The target is a DUF3967 domain-containing protein from the Bacillaceae, and this sequence may be just one domain of it: MMNNQISDEYISVSKAEELTGIPNATLKRYVLNHSEFIQFKKQGREYRIKVTELEKLKLIRKLYNEGLKKEAVHERLVAEGIPVTIIVNESEDKSLVFVNEELTELKKMLKMQMEFNQHLLQELHELKQMVNRKEAEMIQELRNSMKQAKDEAMKVLQEAAASKEKRSWFSRLFKR

The binder is a nanobody of 112 residues, which starts as: EVQLVESGGGLVQAGGSLRLSCVASGINVGDFSMAWYRQPPGNERDWVATIFDDKPIYADSVKGRFTVSRDNAKNTLYLQMNSLEPEDTATYYCWDSKFQIWGQGTLVTVSS

Predicted complex (target, then binder):
């Protein structure tokens, strides 16, 4: 209920001029040109600016004094992490605070996910190397087993041939 | 990383005084505007005071009774609360304009 009335947190453009040193007409122009970044309320013909926006107004003045055009000022405000006003059914000032906090947490979670994905990729690489090493070991064991079987078969064939020669020599002795 | 830690809350009788402190880390309290808010039991957060470019700005309900200040050497924002009334009972929060981060809050209870 209290949020349905203009809070004294919203100050007049004249008060904002006093605090910032920025001329009244210039402040109105900044509010209108950058309304997506600045929390204000219009009461009849008067504008009231949320007191928390004074730092933003100083920044905007600095950027224009550096020679930036409206579009470049917009881009710099985004780069500074200043949230754009989101149209919701709730109070605008509370919504902007919650959105900024949630965006910060999402950025942190995204970074953590990227680091986790890099860790997973490293583990997959190491597993692939281990599988390749195990495959090479299995192939070598198969080659060794085949060589042993071949050598054993050759030994059996050589003994059979030697046994056949022995019988042949024995047969000649009997002859008679 | 930016942190704001409030302290100095407690129980005080009406007409009494308390000084709240908000110790900042990760930012310099002198470089950006900072503010105090309060949340009465069962109500929304209300703005109390802002310090902008060393100029204090107060809600009408606390003007003349509360003083916001900061000490750059201790990196601390203060809220001096005088002539406390039962309606000042609330959890008081510190807020910074650069990162728009809240402290944990400190409870102030003003008894009649």
């Amino acid at each position: 209920m209290m949020n349905n009335q203009i809070s004294d947190e919203y100050i007049s453009v004249s008060k904002a001029e006093e605090l910032t040193g920025i001329p009244n007409a210039t402040l109105k122009r900044y509010v209108l040109n950058h309304s997506e970044f600045i929390q204000f309320k219009k009461q009849g013909r008067e504008y009231r600016i949320k007191v928390t926006e004074l730092e933003k107004l100083k920044l905007i003045r600095k950027l224009y004094n550096e020679g930036l055009k409206k579009e470049a000022v917009h881009e710099r405000l985004v780069a500074e992490g200043i949230p754009v006003t989101i149209i919701v059914n709730e109070s605008e000032d509370k919504s902007l605070v919650f959105v900024n906090e949630e965006l910060t947490e999402l950025k942190k979670m995204l970074k953590m996910q990227m680091e986790f994905n890099q860790h997973l990729l490293q583990e997959l690489h190491e597993l692939k190397q281990m599988v390749n090493r195990k495959e090479a070991e299995m192939i070598q064991e198969l080659r060794n087993s085949m060589k042993q079987a071949k050598d054993e078969a050759m030994k059996v064939l050589q003994e059979a041939a030697a046994s056949k020669e022995k019988r042949s020599w024995f047969s000649r002795l009997f002859k008679r | 990383e930016v942190q704001l830690v409030e302290s100095g809350g407690g129980l005080v009788q009406a007409g009494g005084s308390l000084r709240l402190s908000c110790v900042a880390s990760g930012i310099n309290v002198g470089d950006f505007s900072m503010a105090w808010y309060r949340q009465p039991p069962g109500n929304e957060r209300d703005w109390v005071a802002t310090i902008f470019d060393d100029k204090p700005i107060y809600a009408d309900s606390v003007k003349g009774r509360f003083t916001v200040s900061r000490d750059n050497a201790k990196n601390t924002l203060y809220l001096q609360m005088n002539s406390l009334e039962p309606e000042d009972t609330a959890t008081y929060y510190c807020w910074d304009s650069k990162f728009q981060i809240w402290g944990q809050g400190t409870l102030v209870t003003v008894s009649s």

The site combines the target's helical residues Glu18, Leu19, Thr20, Val51, Thr52, Leu54, Glu55, Lys56 and Lys58 with its loop residues Asp8 and Glu9. Numbering runs sequentially along each chain, without an antibody scheme, and mutations are always in the binder. Every structure and outcome here is computed, and none is measured.

In the starting model, the binder's CDR2 lays Phe52 against the target's Leu19, Thr20, Leu54, Glu55 and Lys58, with Thr50, Lys55 and Ile57 also making contact. Ser33 in CDR1 meets the target's Glu55, and Trp95 in CDR3 rests on the target's Thr52. Framework residues Tyr37, Trp47 and Asp60 engage the target's loop.

The first round puts glutamate in place of Asp53 in CDR2 and tyrosine in place of Ser97 in CDR3, and the calculation strongly favors the pair. Asp53 only grazes the target's Lys58, whereas glutamate, one carbon longer, forms a salt bridge with it. The tyrosine ring lies against the target's Glu55, which serine hardly reaches. The binder's Phe32 also settles against Glu55, and Ser33 gains a hydrogen bond to it. Added reach plausibly helps at both positions, though the credit cannot be divided. Both mutations carry forward into the best design so far.

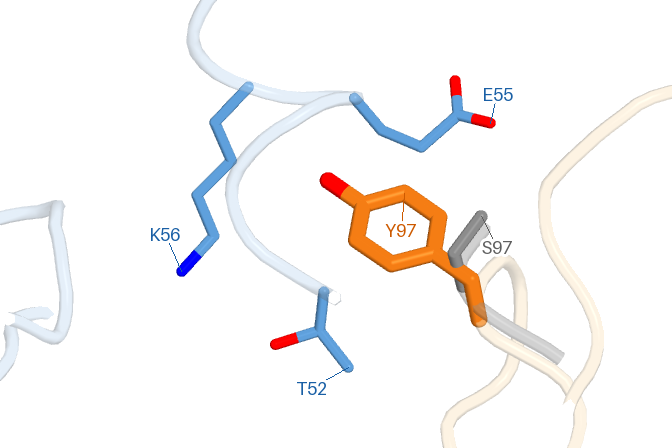
Tyrosine in place of Ser97 near the target's Thr52, Glu55 and Lys56, with the old side chain gray, the new one orange and target residues blue. In every panel, a dashed line is a polar contact in that particular model; the text follows the consensus of the predictions, so the two can differ.

Next come tyrosine in place of Phe32 and phenylalanine in place of Ile57, which are strongly disfavored. Phe32 had been touching the target's Glu55, and Ile57 its Leu19 and Val51. The variant has no reliable pose, so new contacts cannot be read. A ring may fit poorly where isoleucine sat, or the added hydroxyl at 32 may interfere.

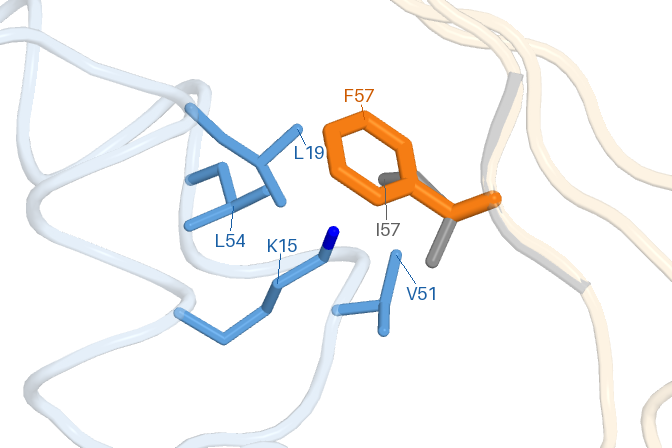
Phenylalanine in place of Ile57, overlaid on the earlier pose near the target's Lys15, Leu19, Val51 and Leu54.

With leucine in place of Phe52 and tyrosine in place of Trp95, the design is heavily disfavored, and the model cannot place it with confidence. Both side chains shrink, which could leave less surface against the target's Leu19 and Leu54 at position 52 and against its Thr52 at position 95.

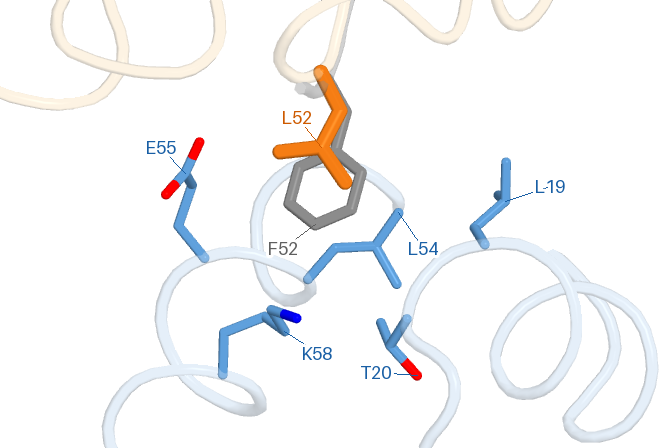
Leucine in place of Phe52, overlaid on the earlier pose by the target's Leu19, Thr20, Leu54, Glu55 and Lys58.

Round four combines tyrosine in place of Phe32 with methionine in place of Phe52. The calculation strongly disfavors it and finds no dependable pose. Methionine is hydrophobic, but its flexible chain may not reproduce a flat ring's fit against the target's leucines. The tyrosine remains an equally possible cause.

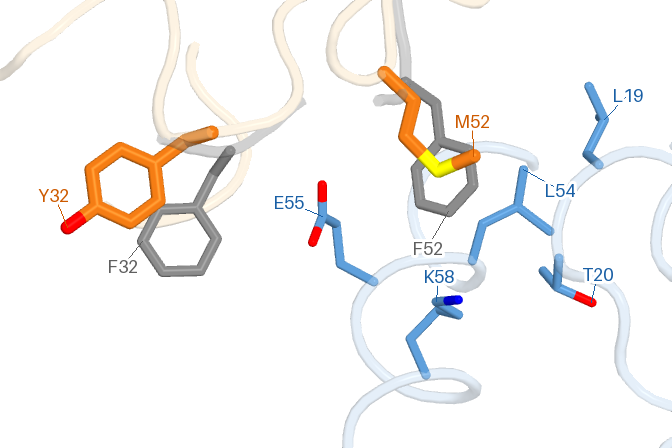
Methionine in place of Phe52 and tyrosine in place of Phe32, overlaid on the earlier pose with the target's Leu19, Thr20, Leu54, Glu55 and Lys58.

Threonine in place of Lys55, together with serine in place of Tyr97, is strongly disfavored. The binder's lysine lies along the target's Leu19 and hydrogen-bonds to its backbone, while the shorter threonine only brushes it. Serine likewise gives up most contact with the target's Glu55. The binder shifts, and its Thr50 leaves the target's Val51. A new salt bridge from the binder's Lys98 to the target's Glu80 apparently cannot compensate.

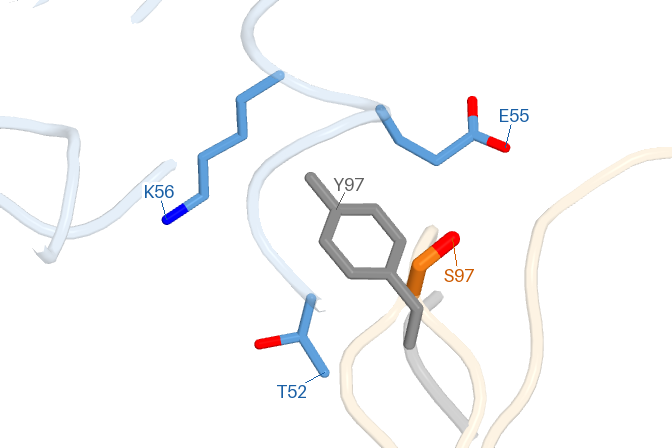
Serine in place of Tyr97 beside the target's Thr52, Glu55 and Lys56.

The sixth round tries valine in place of Ile57 and serine in place of Tyr97, a pair disfavored by a wide margin. Valine keeps contact with the target's Leu19 and Val51, but serine scarcely meets its Glu55, and the binder's Ser33 loses a hydrogen bond there. The binder's Lys98 and Gln100 pick up the target's Glu80 and Pro83, respectively. The visible losses center on Glu55, which points toward the serine without clearing the valine.

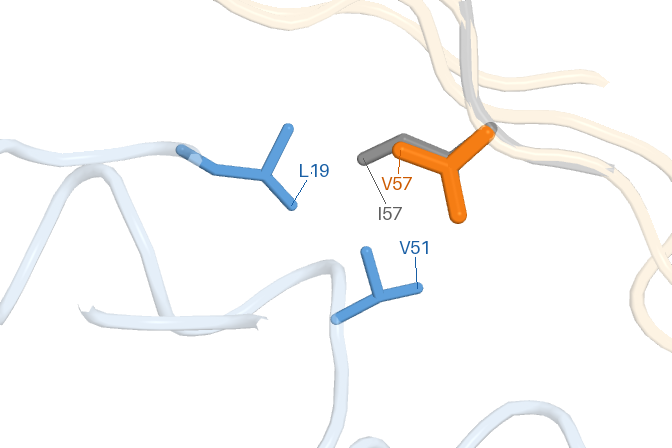
Valine in place of Ile57 by the target's Leu19 and Val51, with the earlier binder overlaid on the new pose.

Aspartate in place of Lys55 and valine in place of Ile57 are strongly disfavored together, leaving no trustworthy pose. Both original residues touch the target's Leu19, and both replacements are shorter. Aspartate also cannot donate a side-chain hydrogen bond as lysine can, and its negative charge may suit this rather acidic site poorly.

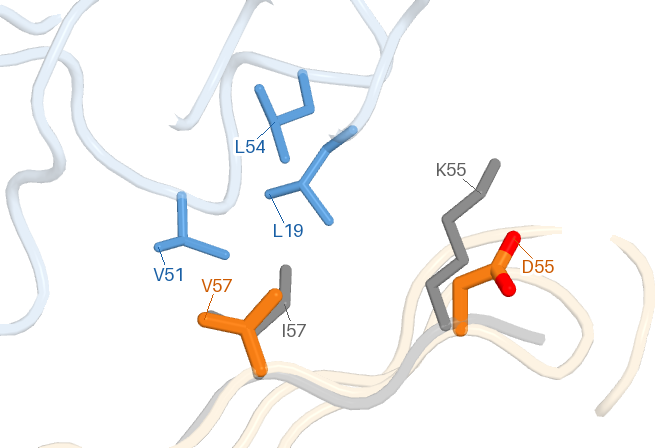
Valine in place of Ile57 and aspartate in place of Lys55, overlaid on the earlier pose near the target's Leu19, Val51 and Leu54.

Round eight brings isoleucine in place of Val29 in CDR1 and serine in place of Tyr97. The calculation disfavors this, though less severely. Neither residue at 29 has lasting contact with the target. Serine here hydrogen-bonds to the target's Glu55, but the tyrosine's packing is gone, and so is that of the binder's Phe32. A hydrogen bond seems an incomplete substitute for covering this glutamate.

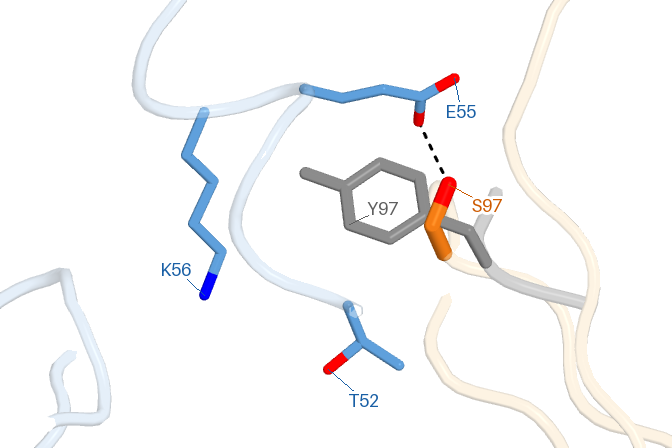
Serine in place of Tyr97, shown with the target's Thr52, Glu55 and Lys56.

Placing tryptophan at Phe52 and leucine in place of Glu53 gives a strongly disfavored design with an uncertain pose. Leucine cannot keep the salt bridge to the target's Lys58, and tryptophan may be too bulky for the surface that phenylalanine occupies. Either could account for the result.

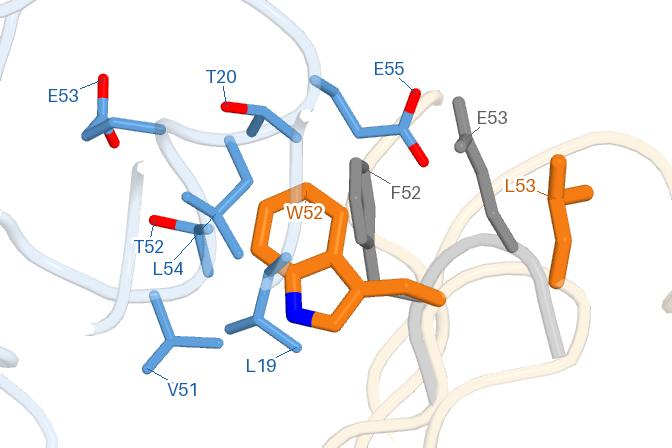
Tryptophan in place of Phe52 and leucine in place of Glu53, overlaid on the earlier pose by the target's Leu19, Thr20, Val51, Leu54 and Glu55.

In round ten, lysine in place of Phe52 and histidine in place of Tyr97 are heavily disfavored, and no convincing pose emerges. Lysine would bring a charge next to the target's leucines and its like-charged Lys58. Histidine offers the target's Glu55 a smaller ring than tyrosine does.

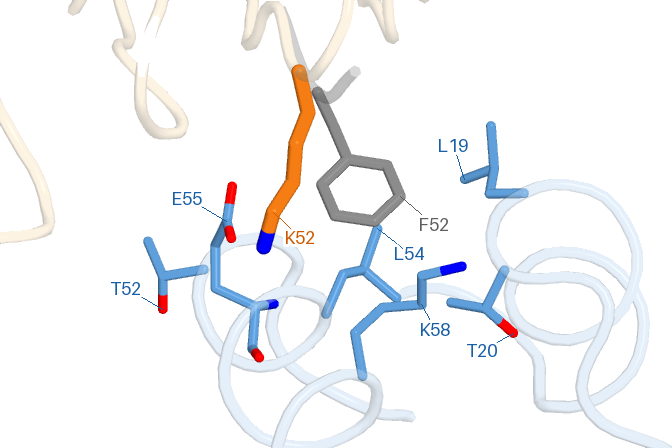
Lysine in place of Phe52, overlaid on the earlier pose among the target's Leu19, Thr20, Thr52, Leu54, Glu55 and Lys58.

Glycine in place of Phe52, paired with phenylalanine in place of Tyr97, is strongly disfavored and cannot be positioned reliably. Glycine removes the binder side chain with the broadest spread of contacts. That seems likelier to matter than the missing hydroxyl at 97, although the two are not tested separately.

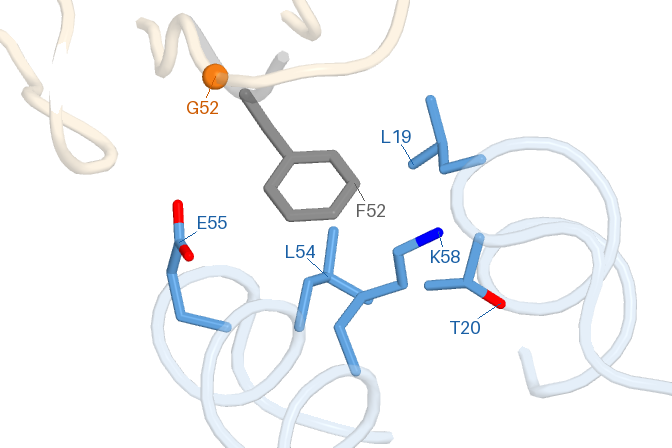
Glycine in place of Phe52, overlaid on the earlier pose facing the target's Leu19, Thr20, Leu54, Glu55 and Lys58.

The twelfth round has serine in place of Tyr97 and glycine in place of Gln100, and the calculation strongly disfavors it. Position 100 has no stable target contact before or after, although glycine could loosen CDR3. Serine only skims the target's Thr52 and Glu55, the binder shifts, and its Ser33 loses a hydrogen bond to Glu55. The tyrosine may therefore help hold CDR1 on the site.

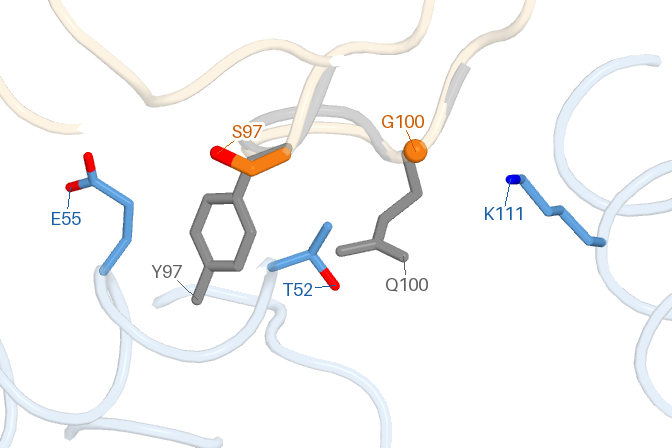
Serine in place of Tyr97 and glycine in place of Gln100 with the target's Thr52, Glu55 and Lys111, the earlier binder overlaid on the new pose.

Serine in place of Thr50 and leucine in place of Ile57 are strongly disfavored, with no settled pose. Both original residues touch the target's Val51, and both branch at the first side-chain carbon. Neither replacement does, so the fit around that valine may depend on shape as well as chemistry.

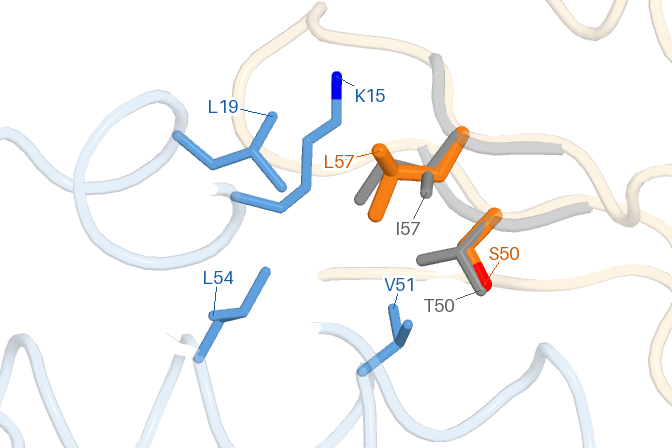
Leucine in place of Ile57 and serine in place of Thr50, overlaid on the earlier pose near the target's Lys15, Leu19, Val51 and Leu54.

Round fourteen puts methionine in place of Phe32 and glycine in place of Ala59 in CDR2, and the calculation favors the result. Methionine rests against the target's Glu55 as phenylalanine did, and glycine, like alanine, only grazes its Asp8. These contacts do not explain the gain, and neither mutation can be credited alone. Both are kept in the new best design so far.

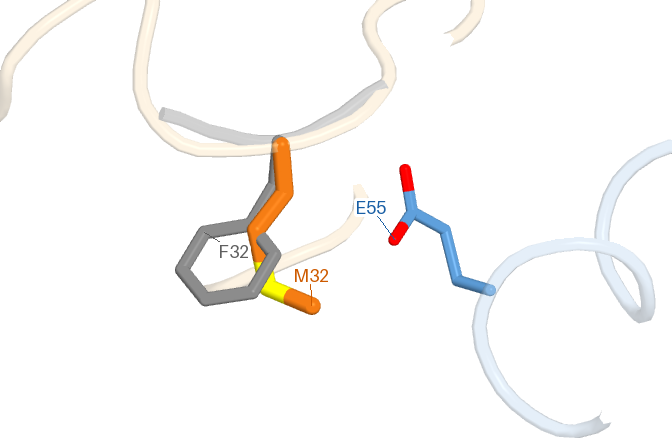
Methionine in place of Phe32 against the target's Glu55, with the earlier binder overlaid on the new pose.

On that background, asparagine in place of Thr50 and proline in place of Lys98 are strongly disfavored, and the pose is unresolved. Asparagine is more polar and lacks threonine's methyl group to offer the target's Val51. Lys98 has no regular target contact in the best design so far, but proline could distort the backbone beside the binder's Tyr97.

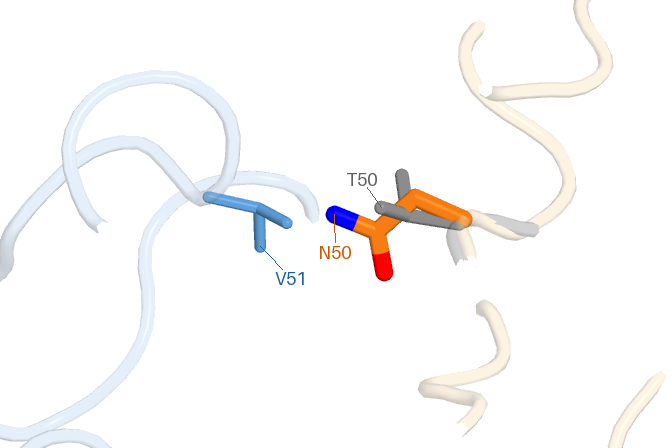
Asparagine in place of Thr50, overlaid on the earlier pose by the target's Val51.

The best design overall comes from round fourteen and differs from the start by Met32, Glu53, Gly59 and Tyr97: EVQLVESGGGLVQAGGSLRLSCVASGINVGDMSMAWYRQPPGNERDWVATIFEDKPIYGDSVKGRFTVSRDNAKNTLYLQMNSLEPEDTATYYCWDYKFQIWGQGTLVTVSS

The calculation strongly favors it over the starting design, though its predicted interface is only moderately confident.

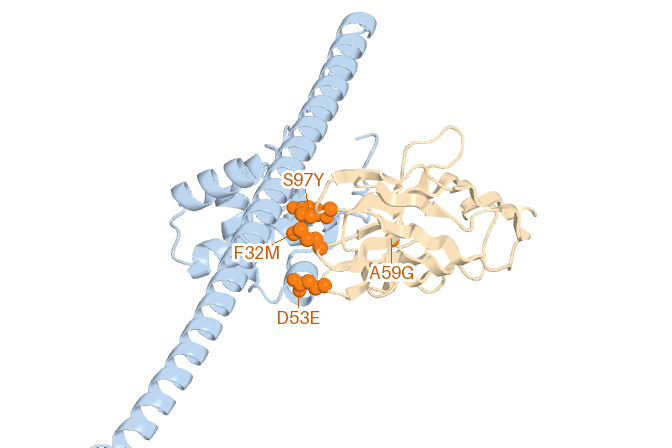
The final complex, with the target pale blue, the binder pale orange and the side chains that differ from the start as orange spheres.

For this target, the predictions favor covering the patch around its Leu19, Val51 and Leu54 with the binder's Phe52, the branched Thr50 and Ile57, and a long hydrogen-bond donor, Lys55. They favor surrounding the target's Glu55 with a large ring, Tyr97, a hydrogen-bonding Ser33 and a nonpolar Met32, the last tested only alongside Gly59. The target's Lys58 appears to suit an acid long enough to reach it, Glu53. The binder's Trp95 covers the target's Thr52, while Tyr37, Trp47 and Asp60, never varied, hold the loop at Asp8 and Glu9.

The predictions disfavor every variant that replaces the binder's Phe52, Tyr97, Thr50, Lys55 or Ile57, even conservatively, as well as those with tyrosine at 32 or 95 or leucine at 53. They also give no reason to trade contact at the target's Glu55 for outlying contacts at its Glu80 or Pro83. Since all mutations come in pairs, these preferences are inferences, best supported where different pairings agree, as at binder positions 52 and 97.